Side-chain changes in a minibinder against an SHSP domain protein

The target is an SHSP (small heat shock protein) domain-containing protein from Campylobacterota, or possibly one domain of it. Its site centres on a strand bearing aromatic and charged side chains, with which the second strand of an 85-residue minibinder pairs through backbone hydrogen bonds. All structures and binding outcomes here are computed predictions, not laboratory measurements.

Target sequence: MSHKKLMLSLVASLTLSASMYAFGGFTLNLNDELKHNHQLIKEYKDKVQLLEERNKFLLAEKAKNPKLYEEKKLYEESKESYIYRIKLNGAEANKVSFTIKDHFLSIEMNLKSEEKTNSSYYVSSRYFSEIYAIPKNVDESKIKHEVDGDYFVIVMPKNK

Starting binder: MIYIRFEARGDVDDDDELLDAARAVARAASAAMDRILAEYADEPLLRIRHTREASLLQRPGSPRRYDEVHRIYVARPGEDLDDLR

Structure prediction before any mutation:
């Protein structure tokens, strides 16, 4: 009997420091900490209120055209197919790498690196990869992908 | 859901130190992915996500600030990965 009920979150932190550089000192004062915490709580409450007001506006806009704003499920299973969706978040769909090997389907995306210059130099990048175990009742040669709005969609038709 | 995180961060002026740190964290993430794929090869419908976020900031008069994080998630198809980085 399999015991694979597994919502398991394992955090393994491996920090590799080339240089560590600390600024300033640490001071512990109970009254200062309490004051700081009260200020943070106020700031969070203000932000919560702004987000609640923004959500109220978004819900009203959604109600005007509900099908236009319908959120897509990331995973669906029907009698005919398994369907997986991945948000592109502005990534170009034609630059998504799509590979099937050893009964696994892989997608990879490199999100745009941004470079800003004024008195400072900043570079960032993001890599994204997902791997799917292909079900045994799927003919791998019939797996297809398509773009639907901001989603990259993988369709795995079931065998008849 | 299984979540594994590897991180390299710090101030770095030497390009060789930066490259060594980036390679070490990438190697750790790659090894973890290999172990996950080997251990879960027979588990149907698993969804495995690997992300890397990296940044390098240089400001006048300061060492370069490097930050790189690898995140690995092992999830069943119905588990929500959309809000995770």
């Amino acid at each position: 009997m399999s015991h694979k009920k597994l919502m398991l979150s394992l955090v393994a932190s491996l920090t590799l420091s080339a240089s560590m550089y600390a600024f300033g000192g640490f001071t512990l004062n109970l009254n200062d900490e309490l004051k700081h915490n009260h200020q943070l709580i106020k700031e969070y409450k203000d932000k919560v209120q702004l987000l609640e007001e923004r959500n109220k506006f978004l819900l009203a806009e959604k109600a005007k055209n509900p099908k236009l704003y319908e959120e897509k499920k990331l995973y669906e299973e029907s009698k005919e197919s398994y369907i997986y969706r991945i948000k592109l978040n502005g990534a170009e769909a034609n630059k998504v790498s799509f590979t099937i090997k050893d009964h696994f389907l892989s997608i990879e995306m490199n999100l745009k690196s941004e470079e800003k210059t004024n008195s400072s130099y900043y570079v960032s990048s993001r890599y994204f990869s997902e791997i799917y175990a292909i079900p045994k009742n799927v003919d791998e040669s019939k797996i297809k992908h398509e773009v639907d709005g901001d989603y990259f969609v993988i369709v795995m038709p079931k065998n008849k | 859901m299984i979540y594994i995180r590897f991180e390299a961060r710090g101030d770095v002026d030497d390009d060789d130190e930066l490259l060594d740190a980036a390679r070490a964290v990438a190697r750790a993430a790659s090894a973890a992915m290999d172990r996950i794929l080997a251990e879960y090869a027979d588990e149907p419908l698993l969804r495995i996500r690997h992300t890397r976020e990296a940044s390098l900031l240089q400001r006048p008069g300061s060492p370069r600030r490097y930050d790189e994080v690898h995140r690995i998630y092992v999830a069943r198809p119905g588990e929500d990965l959309d809000d995770l980085r």

Each trial alters the best design so far. Changed residues are always the binder's, and their contact partners the target's.

Trial 1. What happens with glutamate in place of Ala28, glycine in place of Leu45 and aspartate in place of Glu53?

Result: The design is predicted to bind better, and the changes are kept. Loop position 45 trades packing against Tyr82 and Pro135 for a backbone hydrogen bond to Tyr84, perhaps through glycine's flexibility. Asp53 retains the salt bridge to Arg126, and helical Glu28 has no steady partner. No single change can take the credit.

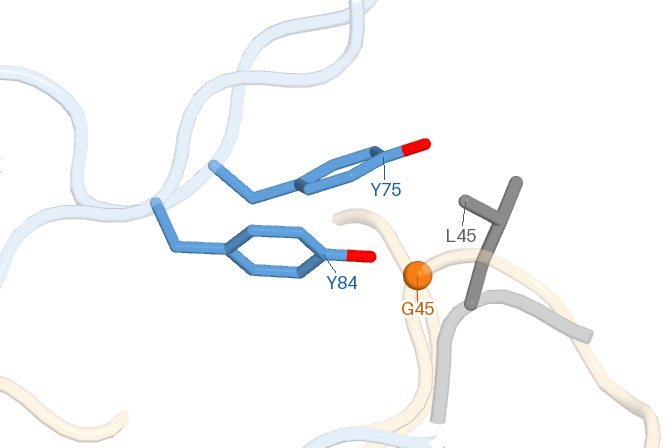
Glycine in place of Leu45 near target Tyr75 and Tyr84, with the old side chain gray, the new orange and target residues blue. Here and below, any dashes link polar atoms that lie close in one sampled model; only those that persist from model to model count as bonds in the text.

Trial 2. What about threonine in place of Asp15, glutamine in place of Ala22 and tyrosine in place of Leu37, all in the helix?

Result: Computed binding goes down. Leu37 lies against both Phe104 and Ile131, while tyrosine keeps only Phe104, possibly fitting this hydrophobic patch less well. The other two positions make no lasting contact.

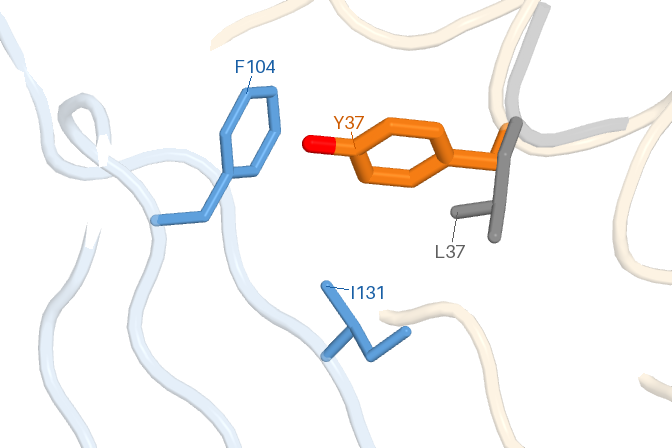
Tyrosine in place of Leu37, with target Phe104 and Ile131.

Trial 3. How do leucine in place of Ala22, tyrosine in place of Ser55 and methionine in place of Pro77 fare?

Result: The predicted effect is strongly negative. Tyr55 still meets Tyr122 and Ser124, and Met77 adds Tyr82 to its Tyr75 contact. However, the binder shifts, and its loop residues Ala41, Pro44 and Gly45 lose their partners, which may outweigh that addition.

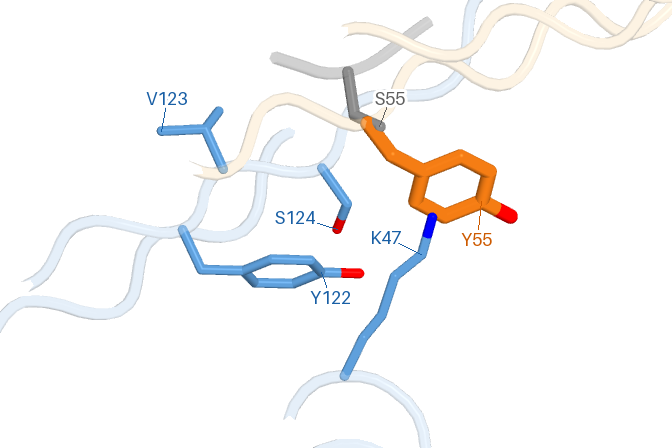
Tyrosine in place of Ser55, with target Tyr122 and Ser124.

Trial 4. What follows from aspartate in place of Ser62, glutamate in place of Arg64 and glutamine in place of Tyr66?

Result: Computed binding is about the same, and the changes are dropped. These positions, in and just before the third strand, have no steady hold on the target in either form.

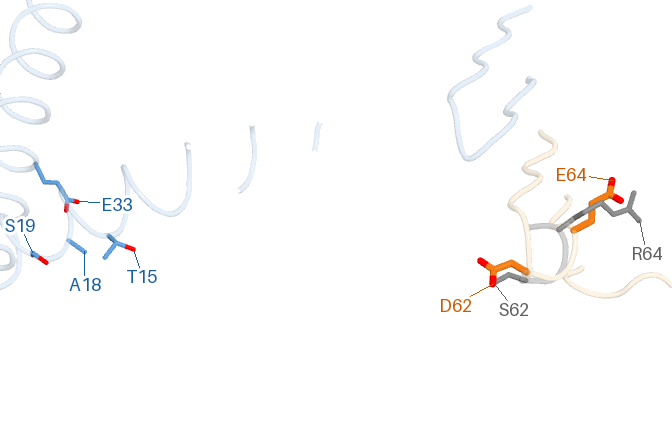
Aspartate in place of Ser62 and glutamate in place of Arg64, with target Thr15, Ala18, Ser19 and Glu33.

Trial 5. What does lysine in place of Arg49, on the pairing strand, do?

Result: The design is predicted to bind far worse. Arginine lies against Phe128 and forms a salt bridge with Glu130, whereas lysine merely touches Glu130. The charge is unchanged, so arginine's reach and flat guanidinium group probably matter.

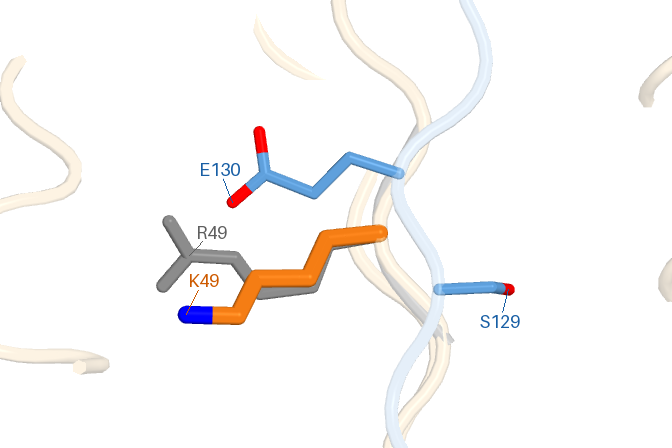
Lysine in place of Arg49, with target Ser129 and Glu130.

Trial 6. What of glutamine in place of Asp15, lysine in place of Leu18 and proline in place of Ala54?

Result: The set is predicted to be tolerated, without gain, and is not kept. Proline lacks an amide hydrogen, yet preserves the backbone bond to Ser125 and adds packing against Ser125 and Tyr127. Neither helix position engages the target.

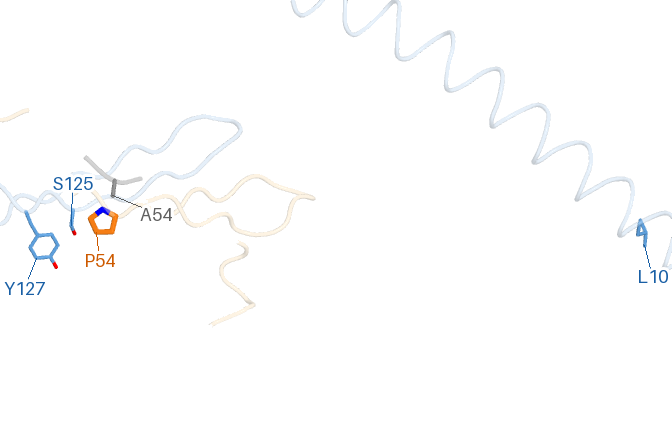
Proline in place of Ala54, with target Ser125 and Tyr127.

Trial 7. How does the design respond to lysine in place of Leu37, arginine in place of Gln58 and methionine in place of Pro77?

Result: It underperforms in silico. Arg58 and Met77 gain packing against target tyrosines, but Lys37 only grazes Phe104 and Ile131, a patch unlikely to welcome charge. Binder Gly45 also loses its bond to Tyr84.

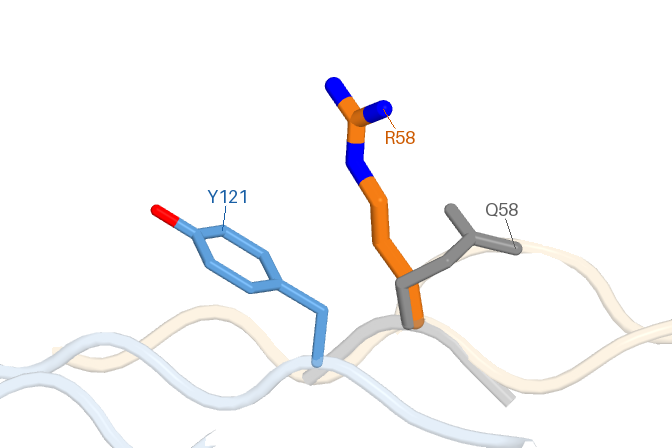
Arginine in place of Gln58, with target Tyr121.

Trial 8. What comes of glutamate in place of Gly45, asparagine in place of Ser55 and aspartate in place of Gln58?

Result: The combination is predicted to be damaging. Asn55 gains hydrogen bonds to Tyr122 and Ser124, and Asp58 rests against Tyr121. But Glu45 loses the Tyr84 bond, and binder Ala41 and Pro44 lose their packing, suggesting a cost in that loop.

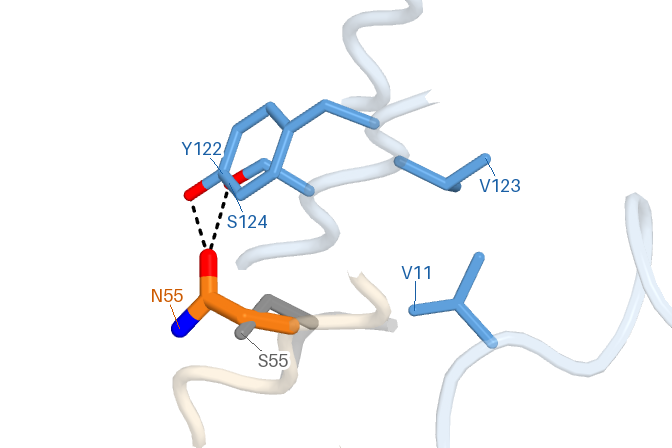
Asparagine in place of Ser55, with target Tyr122 and Ser124.

Trial 9. What about glycine in place of Gln58, aspartate in place of Leu84 and leucine in place of Arg85?

Result: Computed binding goes up, and all three carry forward. The terminal Arg85 sits near the like-charged target Arg126, whereas leucine settles among hydrophobic Ile86, Leu88, Met109 and Phe128, its backbone bonding to Asn89. Asp84 gains a hydrogen bond to the Lys87 backbone, and Gly58 stays paired with Tyr121. Exchanging repulsion for packing plausibly contributes.

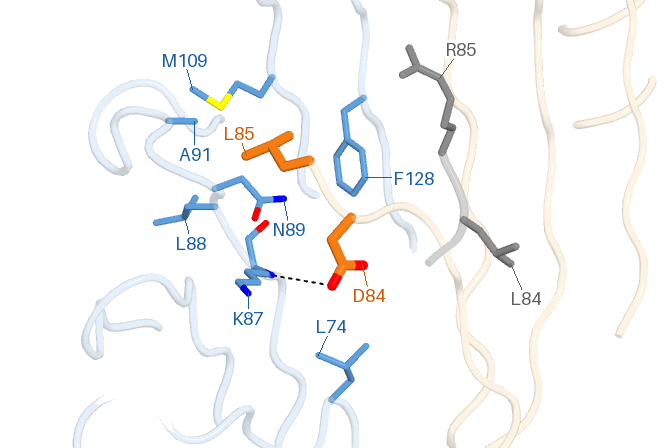
Leucine in place of Arg85 and aspartate in place of Leu84, with target Lys87, Leu88, Met109 and Phe128.

Trial 10. How do histidine in place of Tyr3, leucine in place of Ala41 and tyrosine in place of Arg49 fare?

Result: Computed binding falls sharply. The binder cannot be placed reliably, so there are no new contacts to interpret. Removing Arg49's salt bridge is a likely factor, though Ala41's fit against Phe104 may also suffer.

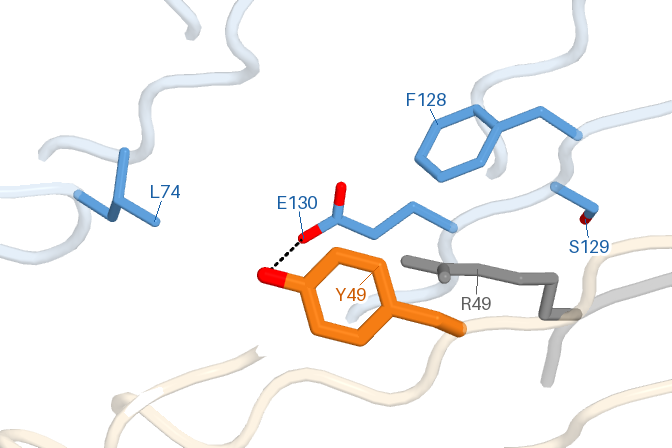
Tyrosine in place of Arg49, with target Phe128 and Glu130.

Trial 11. What does valine in place of Ala21 do?

Result: The predicted effect is neutral, so alanine stays. The larger side chain reaches from the helix to target Phe23, while binder Arg52 loses a hydrogen bond to Ser125. An added contact need not be a net gain.

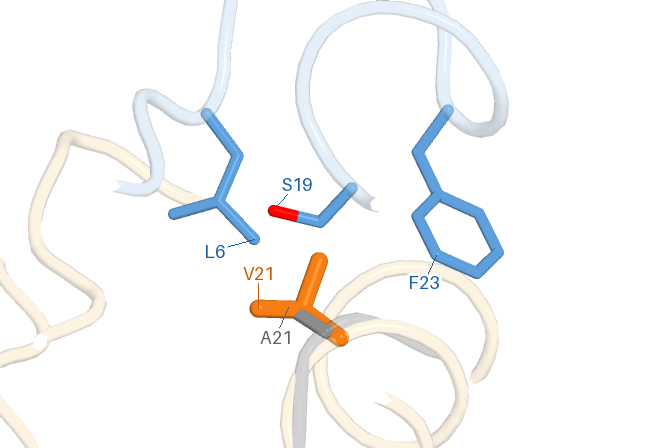
Valine in place of Ala21, with target Phe23.

Trial 12. What happens with methionine in place of Arg49, isoleucine in place of Asp84 and methionine in place of Leu85?

Result: The design underperforms by a wide margin in silico. Uncharged Met49 touches Glu130 but cannot form a salt bridge, Ile84 lets go of Lys87, and Met85 retains only Phe128. Any of these losses could contribute.

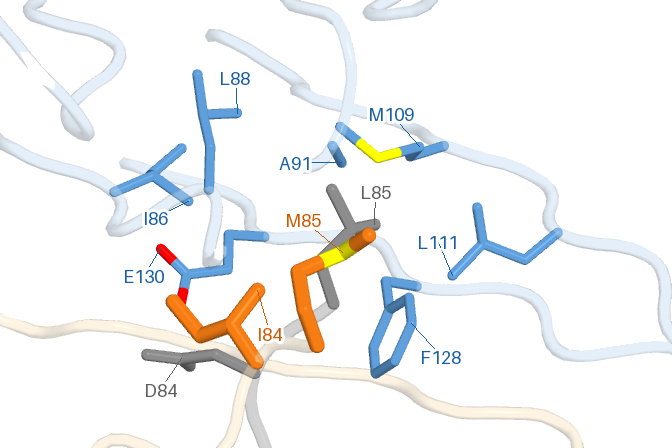
Methionine in place of Leu85 and isoleucine in place of Asp84, with target Ile86, Leu88, Met109 and Phe128.

Trial 13. And aspartate in place of Leu85?

Result: The design is predicted to bind worse. Aspartate loses leucine's hydrophobic packing and the bond to Asn89. Made alone, this change suggests that the patch prefers a nonpolar side chain.

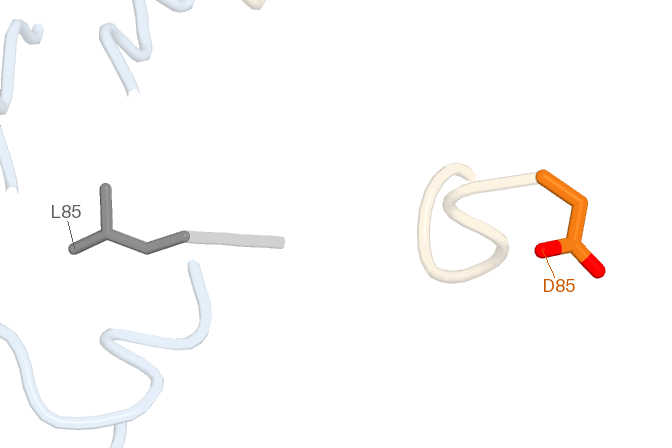
Aspartate in place of Leu85.

Trial 14. What about leucine in place of Ile36?

Result: It outperforms the best design so far in silico and is kept. Neither side chain at this helix position steadily touches the target, so direct contacts offer no explanation. The binder shifts, its Asp83 and Asp84 gain backbone hydrogen bonds to target Arg126, and Asp83 adds a salt bridge there, so the effect may be indirect.

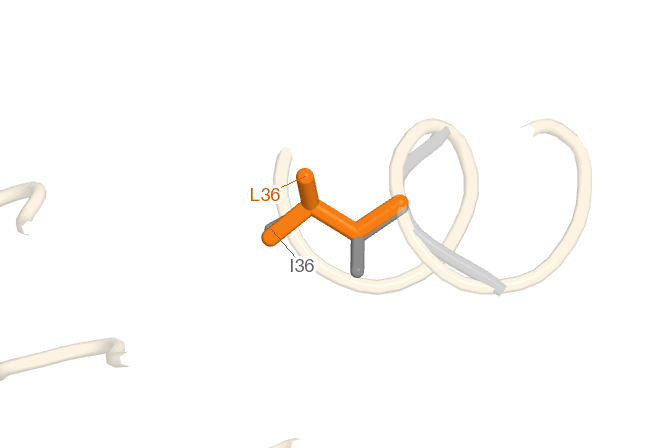
Leucine in place of Ile36.

Trial 15. What follows from lysine in place of Arg52, tyrosine in place of Gly58 and lysine in place of Leu81?

Result: The predicted effect is strongly negative. Lys52 holds on to Tyr127 but lacks arginine's hydrogen bond to Ser125, and Lys81 loses a faint contact with Glu130. The binder tail's backbone bonds to Arg126 also vanish. Tyr58's new packing against Tyr121 apparently cannot compensate.

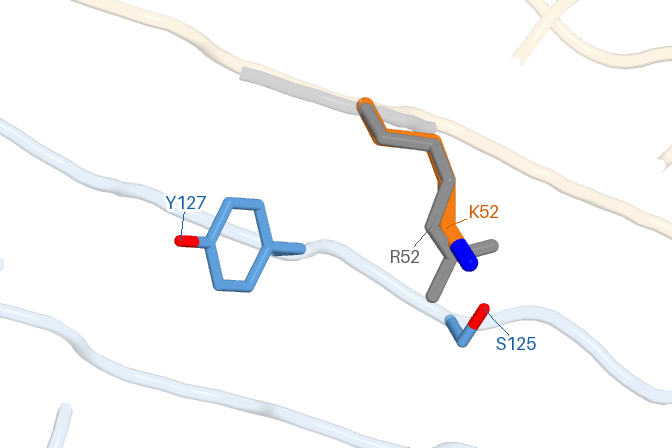
Lysine in place of Arg52, with target Ser125 and Tyr127.

Trial 16. What of isoleucine in place of Ala41, lysine in place of Arg49 and histidine in place of Arg52?

Result: Computed binding drops steeply. Lys49 touches Phe128 but makes no salt bridge to Glu130, and His52 keeps Tyr127 but loses Ser125. Ile41, despite its greater bulk, only brushes Phe104 and Ala133.

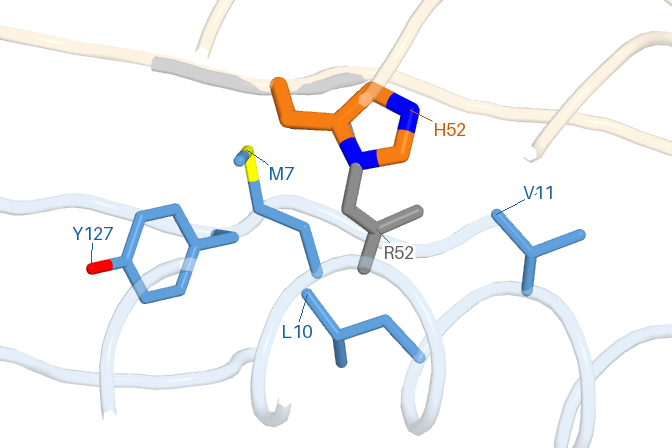
Histidine in place of Arg52, with target Tyr127.

Trial 17. How do phenylalanine in place of Ala22, leucine in place of Gly45 and asparagine in place of Arg49 fare?

Result: Together they are predicted to be very damaging. The short Asn49 bonds to the Ser129 backbone but gives up Phe128 and Glu130. Leu45 exchanges the Tyr84 bond for packing against Tyr82, and Phe22 finds no steady partner.

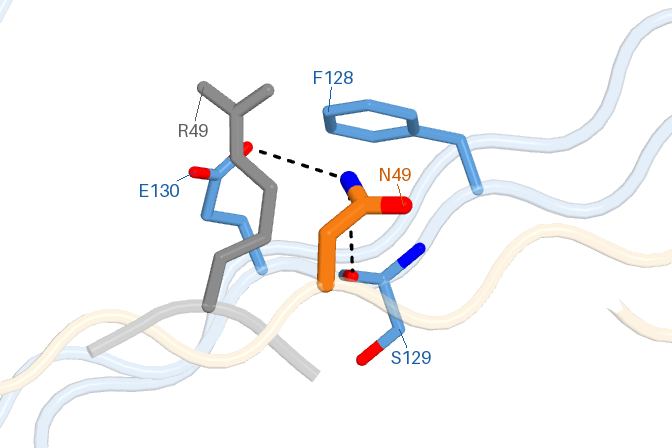
Asparagine in place of Arg49, with target Phe128, Ser129 and Glu130.

The best design overall comes from trial 14 and is predicted to bind far better than the start. It carries Glu28, Leu36, Gly45, Asp53, Gly58, Asp84 and Leu85.

Final binder: MIYIRFEARGDVDDDDELLDAARAVAREASAAMDRLLAEYADEPGLRIRHTRDASLLGRPGSPRRYDEVHRIYVARPGEDLDDDL

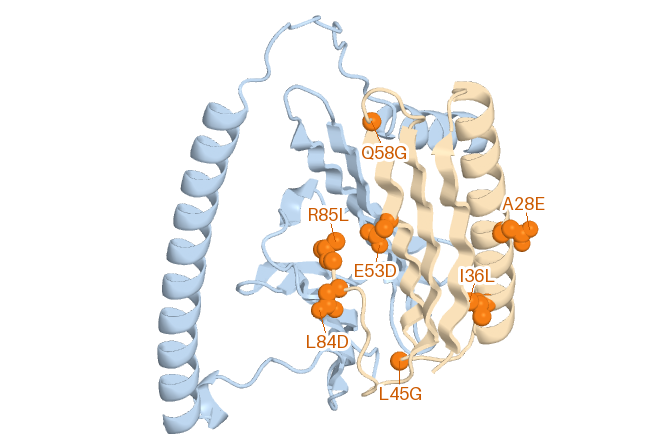
The final complex, with the target pale blue, the binder pale orange and side chains that differ from the start as orange spheres.

What, then, does this target want? The predictions favor a binder strand, residues 48 to 58, paired along target Tyr121 to Ile131. On it they favor arginine at 49, engaging target Phe128 and Glu130, where even lysine falls short. Arginine at 52 and an acidic residue at 53, facing target Ser125 and Arg126 respectively, also appear suitable, though neither is tested alone.

Around that strand, they favor leucine at 85 against target Leu88, Met109 and Phe128, and leucine at 36, which may help the acidic tail reach target Arg126. Grouped changes more tentatively support leucine at 37, alanine at 41 and glycine at 45. The predictions argue against replacing Arg49, putting charge into either hydrophobic patch, and adding peripheral contacts at the expense of the binder loop spanning residues 41 to 45.